# A minibinder against a bacterial sensor of an ECF-type sigma factor

Target, the sensor protein: MKKPYAIVLFFLFLAISLQAQQGYGYKNSEKIKALKTAFITDALKLTSKEAEKFWPIYNVYDSKIMDLRFKKTRELHQKIRDLGAIDALTEKDAKNFLNELIEIDKSIINAKTDLNKQLLEILSAKKILKLYRAEDDFNRHLLQRLQNTKRNSNYRPGGED

Starting binder, 63 residues: EETKEEKVDELLEAFVDYYKENSDDDDDDDDKEAVILMVANVLYSEFGMDPYDAYEAVREALQ

Backbone model:
């Protein structure tokens, strides 16, 4: 009776095909985030156990830094533009904006301090230093990927530089 | 011999081309925002661009 094996193989093949289809149509941010995850995991030689603890911690930190560095700063500039220009501000509003700028910087420093504190529970300090280098290396890698995509579009077969 | 500004313009042009080829009408505003932040972070990290200017440069390139 070989029919049970054929049925099992058919459902296994179907499950594999459905997973391939689910991979199609991932959003661009998810694709880039997957590249960063693979890049940093490899650069730090994270074990599976280390990666399970590392990524939830790092993802919270990275999201917070992006929010503070770009979104909070942009919101503050928008408030100043909505009031006209710096010279149009009251001294009260100007003092409040100065305080908001300082609080953004304090929050960034605190987020980095919290990251280091949490990661020291699971990684050596040397590996944490390698993380910061890997972040810079990933940003350079992403830059090179985008530039190579454009240059490959401009080159035709036979031009190898 | 490229200036910093020329390198930034080249990156933004490549990003816009990539984004248009890999996006459809179903992409939500949250995905677009996330990608803008990721590219702005490259401008900040690799070119030392002010975070506000980096974000605005990427956002404007996508208009």
């Amino acid at each position: 009776m070989k029919k049970p094996y054929a049925i099992v193989l058919f459902f296994l093949f179907l499950a594999i095909s459905l997973q391939a289809q689910q991979g199609y149509g991932y959003k661009n941010s998810e694709k880039i985030k997957a590249l960063k995850t693979a890049f940093i995991t490899d650069a730090l030689k994270l074990t599976s156990k280390e990666a399970e603890k590392f990524w939830p911690i790092y993802n919270v930190y990275d999201s917070k830094i992006m929010d503070l560095r770009f979104k909070k700063t942009r919101e503050l500039h928008q408030k100043i533009r909505d009031l006209g220009a710096i010279d149009a501000l009251t001294e009260k509003d100007a003092k409040n904006f100065l305080n908001e700028l300082i609080e953004i910087d304090k929050s960034i420093i605190n987020a980095k301090t919290d990251l280091n504190k949490q990661l020291l529970e699971i990684l050596s300090a040397k590996k944490i230093l390698k993380l910061y280098r890997a972040e810079d290396d990933f940003n350079r890698h992403l830059l090179q990927r985008l530039q190579n995509t454009k240059r490959n579009s401009n080159y035709r077969p036979g031009g190898e530089d | 011999e490229e200036t910093k500004e020329e390198k930034v313009d080249e990156l933004l042009e490549a990003f816009v081309d990539y984004y248009k080829e890999n996006s459809d009408d179903d992409d939500d505003d949250d995905d677009k925002e996330a990608v803008i932040l990721m590219v702005a972070n490259v401008l900040y990290s690799e070119f030392g661009m002010d975070p506000y200017d980096a974000y605005e440069a990427v956002r404007e390139a996508l208009q």

The site was largely helical. Binder helix 1 lay against target Leu143, Leu146 and Lys150. Helix 2 ran across the site, meeting target Ser29, Ile32, Phe70 and Asn139, while helix 3 faced target Arg69, Phe70, Arg74 and His77. The target thus offered hydrophobic patches among many positively charged side chains.

All structures here, and every gain, loss or unchanged outcome, were computed rather than measured. Each candidate was made from the best design so far, the incumbent, and compared with it. Changes were carried forward only when a candidate became the incumbent.

## Helix 3 and the target's basic residues

E56I was predicted to be tolerated. In helix 3, binder Glu56 had formed a salt bridge with target Arg74, whereas isoleucine found no lasting partner. Binder Glu33 paired with Arg74 instead, which may have offset the loss. The starting design remained the incumbent.

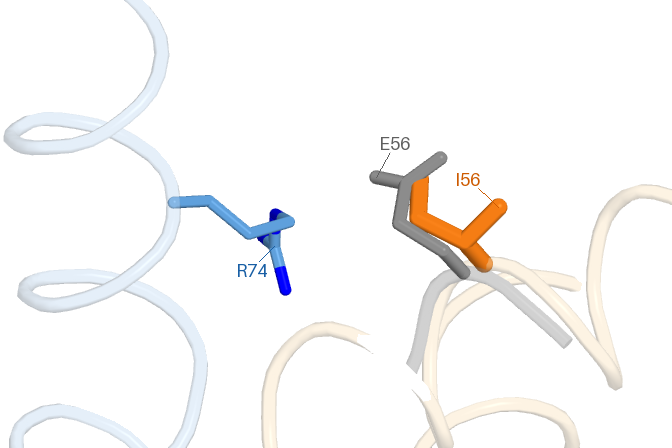
E56I beside target Arg74, with the old side chain in gray, the new one in orange and target residues in blue. Dashes in these pictures mark polar contacts in a single prediction; the discussion ignores those that don't recur across predictions.

Y52T scored about level with the incumbent. The ring of binder Tyr52 had rested against target Arg74 and His77. The smaller threonine gave up Arg74 but stayed against His77 and hydrogen-bonded to it, plausibly an even trade.

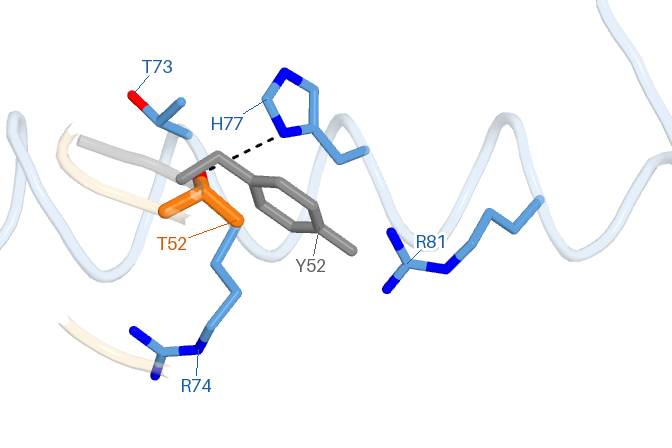
Y52T with target Thr73, Arg74, His77 and Arg81.

Y44W/Y52M was predicted to weaken binding. Tryptophan at binder position 44, in helix 2, leaned on target Arg69 as tyrosine had, while binder Met52 kept target His77 and lost Arg74. Unlike threonine, methionine added no hydrogen bond in return, but the bulkier tryptophan could equally have been responsible.

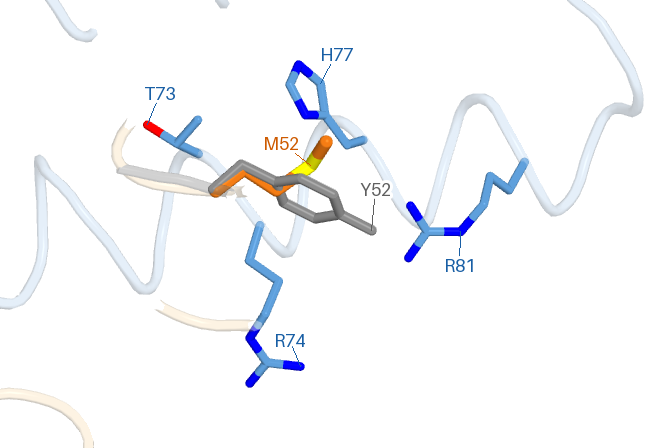
The Y52M change near target Arg74 and His77.

## The contact faces of helices 1 and 2

With E10Y/L11N, the modelled interface deteriorated. Binder position 10 exchanged a salt bridge to target Arg151 for contact with Gln147 and Lys150. Binder Leu11 had touched target Leu143 and Leu146; asparagine kept Leu143 and hydrogen-bonded to Gln147, but both it and binder Ala14 lost Leu146. Either the missing charge pair or thinner hydrophobic cover could have mattered.

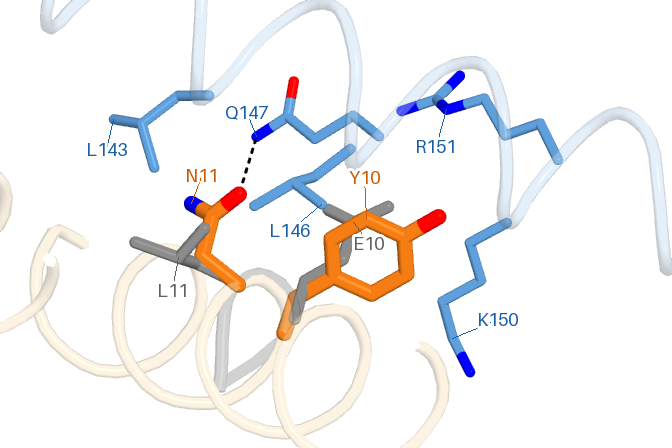
E10Y/L11N facing target Leu143, Leu146, Gln147, Lys150 and Arg151.

F47Y left predicted binding about the same. Binder Phe47, in helix 2, lay against target Leu143. Tyrosine preserved that contact and added a hydrogen bond to target Gln147. Such a bond may gain little when both partners must give up water to form it.

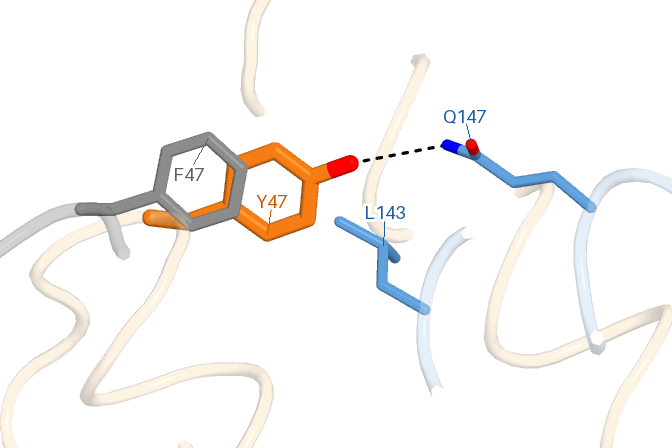
F47Y next to target Leu143 and Gln147.

A40R/Y52I was predicted to be severely damaging. Binder Ala40 had sat against target Phe70, and binder Tyr52 against Arg74 and His77, but this candidate could not be placed reliably on the target. A long, positive arginine might fit poorly in alanine's space near a basic surface, although neither change was tested alone.

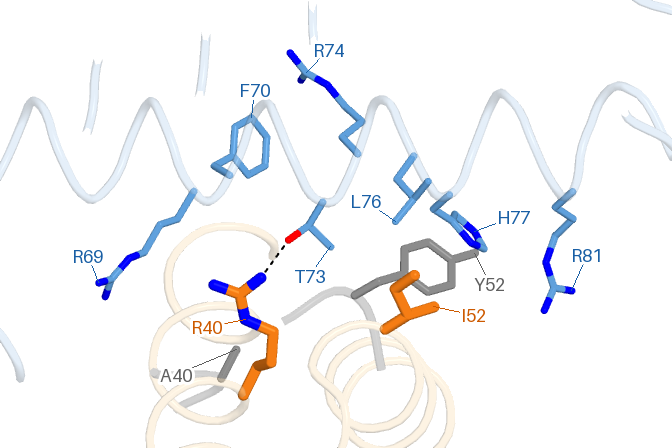
A40R/Y52I among target Arg69, Phe70, Arg74 and His77.

L11K/A40V scored far below the incumbent. Again there was no trustworthy arrangement from which to read new contacts. Lysine put a charge where binder Leu11 had met target Leu143 and Leu146, and valine added branching where binder Ala40 had met Phe70. Both pairs that enlarged Ala40 fared badly, suggesting limited room without proving it.

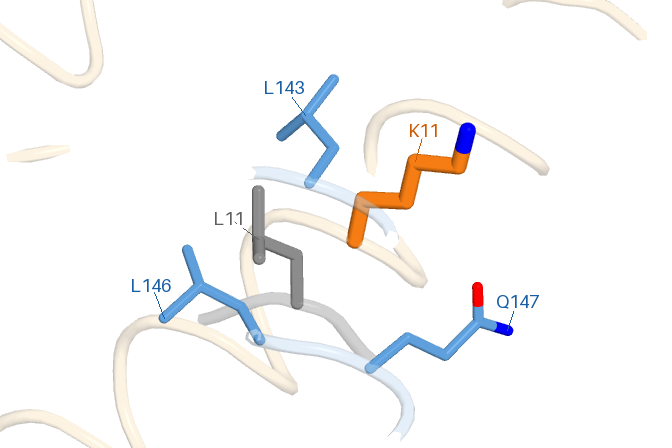
The L11K change beside target Leu143, Leu146 and Gln147.

Y44M was predicted to be damaging. Binder Tyr44 had lain along target Arg69; methionine retained that contact and also reached Phe70, while binder Glu33 gained a salt bridge to target Arg74. These contacts did not explain the decline. Since the tryptophan candidate also fell, tyrosine's particular shape may have suited this spot.

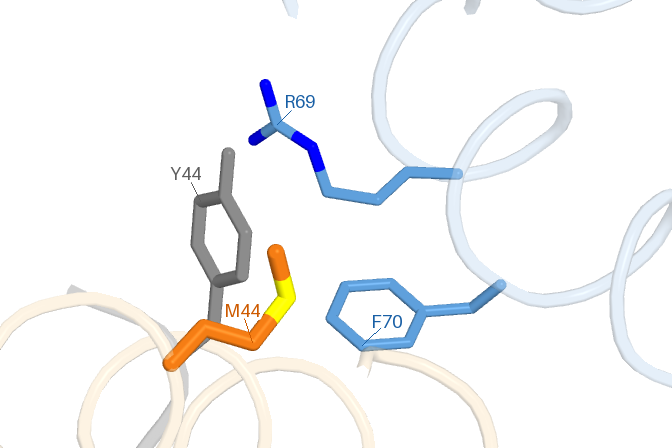
Y44M with target Arg69 and Phe70.

M38R was predicted to weaken binding greatly. Binder Met38, midway along helix 2, had nestled among target Ser29, Ile32 and Lys33, and with arginine the binder's placement became uncertain. A flexible, nonpolar side chain suits isoleucine and the hydrocarbon stem of lysine, whereas arginine probably brought a poorly solvated positive charge close to another.

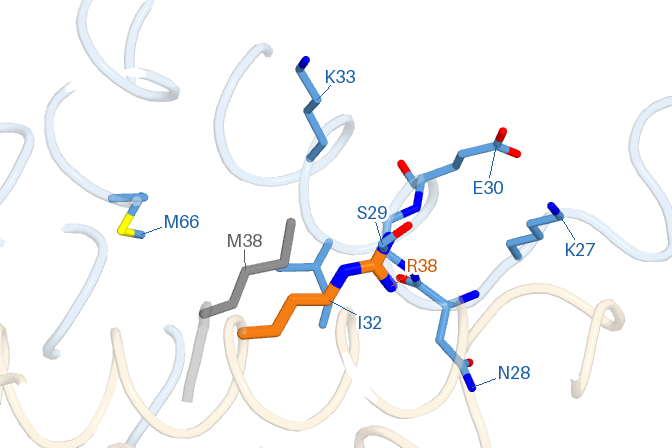
M38R laid onto the earlier design's pose, near target Ser29, Ile32 and Lys33.

## Around target Phe70 and Arg140

Y55Q was predicted to be advantageous. Binder Tyr55, in helix 3, had contacted target Phe70 and Arg74. Glutamine kept both and added a hydrogen bond to the Phe70 backbone, while binder Arg59 settled against Arg74. Its slender, flexible amide may have reached a backbone group that the rigid ring could not. This candidate became the incumbent.

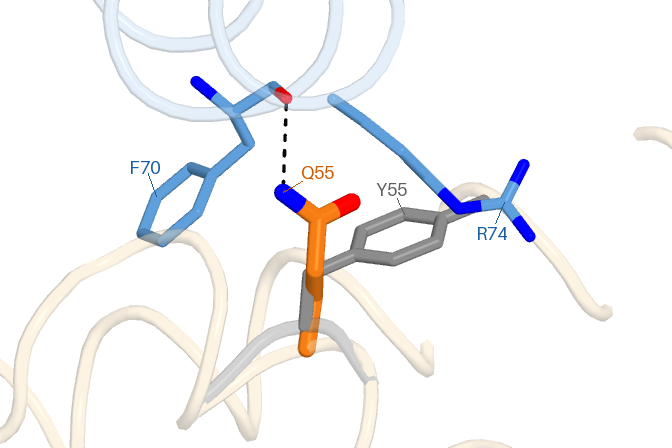
Y55Q alongside target Phe70 and Arg74.

With L11A/L37F, the modelled interface improved. Binder Ala11 only grazed target Leu143 and Gln147, giving up leucine's hold on Leu143 and Leu146, while binder Ala14 gained contact with Gln147. Binder Phe37 met target Phe70 and Lys71, as leucine had. An aromatic ring may have fitted Phe70 better, but the two changes were not separated. Both joined Gln55 in the new incumbent.

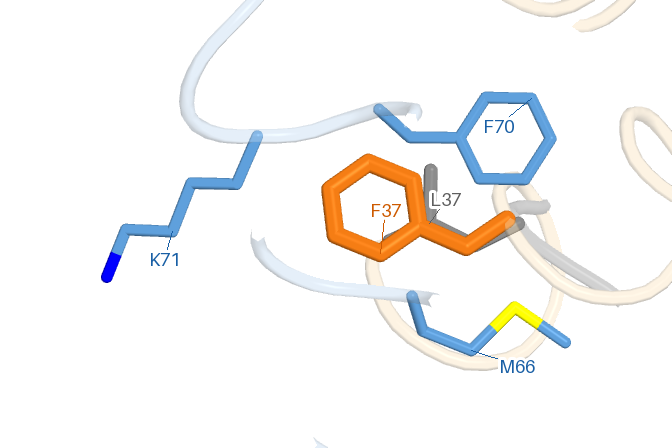
The L37F change near target Met66, Phe70 and Lys71.

E10D/E46Q was predicted to be tolerated, leaving the incumbent in place. Either acid at binder position 10 merely brushed target Gln147. Binder Gln46 lost glutamate's salt bridge to target Arg140 but stayed against Asn139 and Arg140, reached Leu143, and hydrogen-bonded to the side chain and backbone of Asp136. Neutral hydrogen bonds may have replaced the charge pair at little cost.

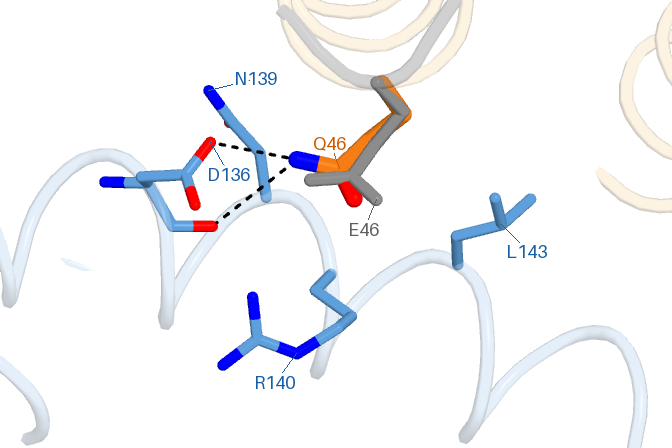
The E46Q change amid target Asp136, Asn139, Arg140 and Leu143.

E10D/Q55Y scored below the incumbent. Binder Asp10 again hardly reached target Gln147. Restoring binder Tyr55 removed the hydrogen bond to the target Phe70 backbone, and binder Arg59 no longer rested on Arg74. New contacts from binder Ala11 to target Leu143, and from binder Phe15 to Leu142 and Leu143, apparently did not compensate.

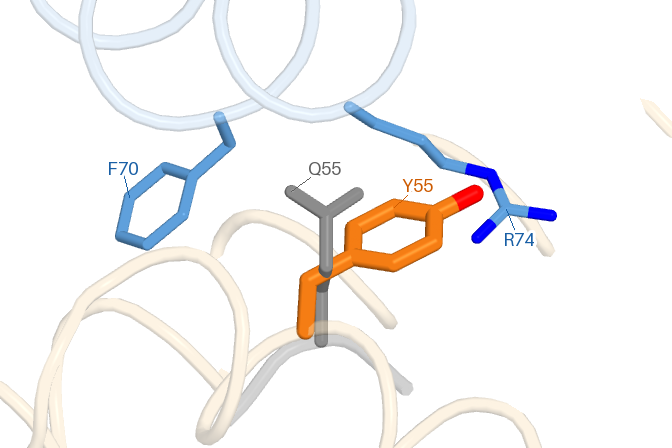
The Q55Y change of this pair, with target Phe70 and Arg74.

Q55Y alone was predicted to weaken binding. Tyrosine still touched target Phe70 and Arg74, but the backbone hydrogen bond and the packing of binder Arg59 disappeared again, though binder Phe37 gained target Met66. The reversal therefore sufficed for a decline without E10D, supporting a role for the glutamine amide.

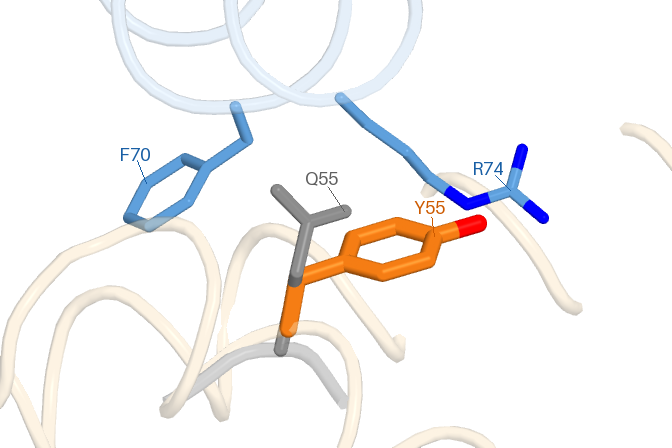
Q55Y on its own, beside target Phe70 and Arg74.

Under F37L/Q55Y, the modelled interface deteriorated. Binder Leu37 kept phenylalanine's partners, target Phe70 and Lys71, while binder Tyr55 again lacked the backbone bond. Hydrogen bonds from binder Asn41 to target Arg69 and from binder Asp31 to the target Asn28 backbone also vanished. Because Q55Y was damaging by itself, this did not establish what Phe37 contributed.

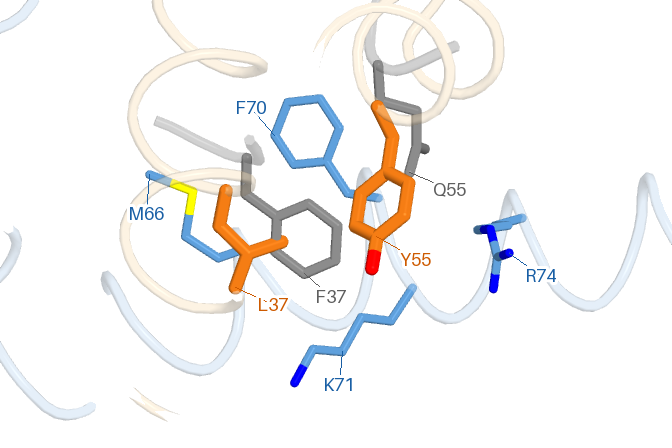
F37L/Q55Y with target Met66, Phe70, Lys71 and Arg74.

## The charged flanks at target Lys150 and Arg74

E13W/R59E was predicted to be damaging. Binder Glu13 had formed a salt bridge with target Lys150, which tryptophan only skimmed. Replacing binder Arg59 removed a like charge near target Arg74, yet glutamate scarcely engaged that residue. Binder Glu56 also lost its bridge to Arg74, while binder Glu33 gained bridges to Lys71 and Arg74. The cost could have come from either flank.

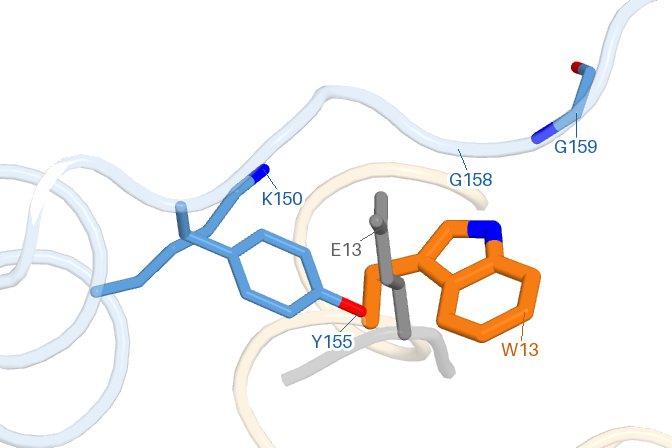
The E13W change near target Lys150 and Tyr155.

## Along helix 2 and into helix 3

N41Q scored about the same as the incumbent. Like binder Asn41, glutamine touched target Met66 and Phe70 and hydrogen-bonded to Arg69, so the site seemed to accept either length of amide. Elsewhere, binder Phe37 gained target Met66, and binder Asp31 lost its bond to the target Asn28 backbone.

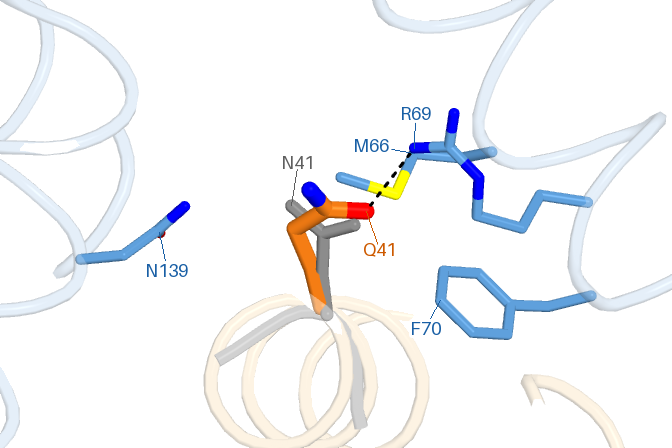
N41Q among target Met66, Arg69, Phe70 and Asn139.

With P51I, the modelled interface deteriorated sharply. Binder Pro51 had fitted against target Arg69 and Phe70, whereas isoleucine held no consistent contact. The disturbance spread to helix 2, where binder Ala40 lost target Phe70 and binder Asn41 lost Met66 and Arg69, despite new contacts for binder Met38 and Val42. Proline's compact, rigid ring may have helped position both helices.

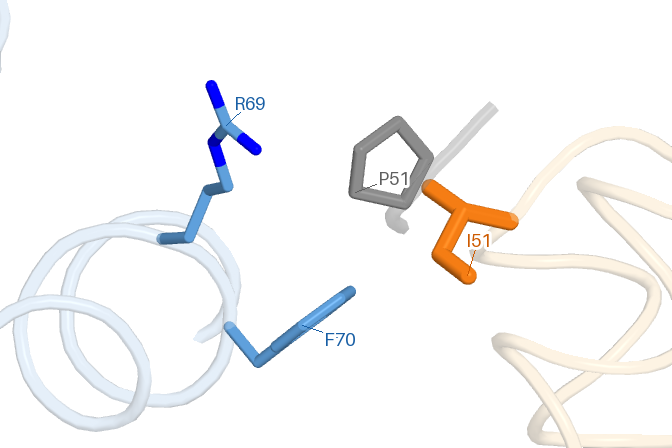
P51I next to target Arg69 and Phe70.

A34Q was predicted to be tolerated. Binder Ala34, in helix 2, had only just reached target Ser29, and the longer glutamine made fuller contact. Extra contact with this small polar residue seemed to offer little, and the incumbent stood.

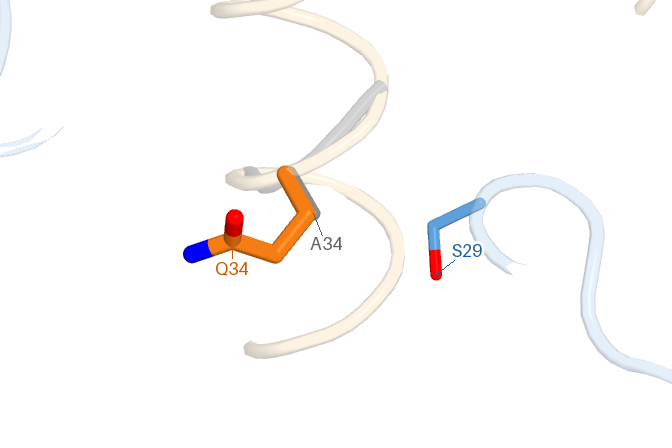
A34Q beside target Ser29.

## The whole interface

The best design overall carried L11A/L37F/Y55Q. It scored far above the start, and its interface was predicted with confidence.

Final binder: EETKEEKVDEALEAFVDYYKENSDDDDDDDDKEAVIFMVANVLYSEFGMDPYDAQEAVREALQ

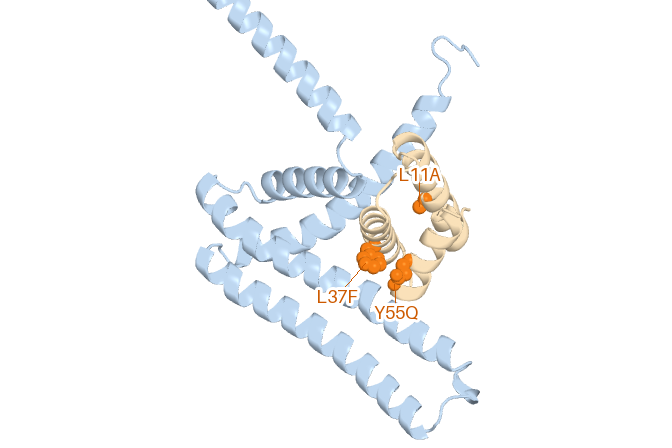
The final complex, with the target in pale blue, the binder in pale orange and side chains that differ from the start as orange spheres.

The predictions favored a close fit around target Arg69, Phe70 and Arg74. Single changes supported glutamine at binder position 55, able to reach the Phe70 backbone, along with proline at 51 and tyrosine at 44. They also favored nonpolar methionine over arginine at 38, against target Ile32 and Lys33. Paired changes pointed less firmly to small residues at binder positions 11 and 40, an aromatic ring at 37, and an acid at 13 facing target Lys150.

Binder positions 34, 41, 46, 47, 52 and 56 each accepted an alternative without a clear gain, so an added contact was no guarantee of stronger predicted binding. For this target, the predictions argued against a positive charge at binder position 38, isoleucine at 51, methionine at 44, tyrosine at 55 and, more tentatively, extra bulk at 40.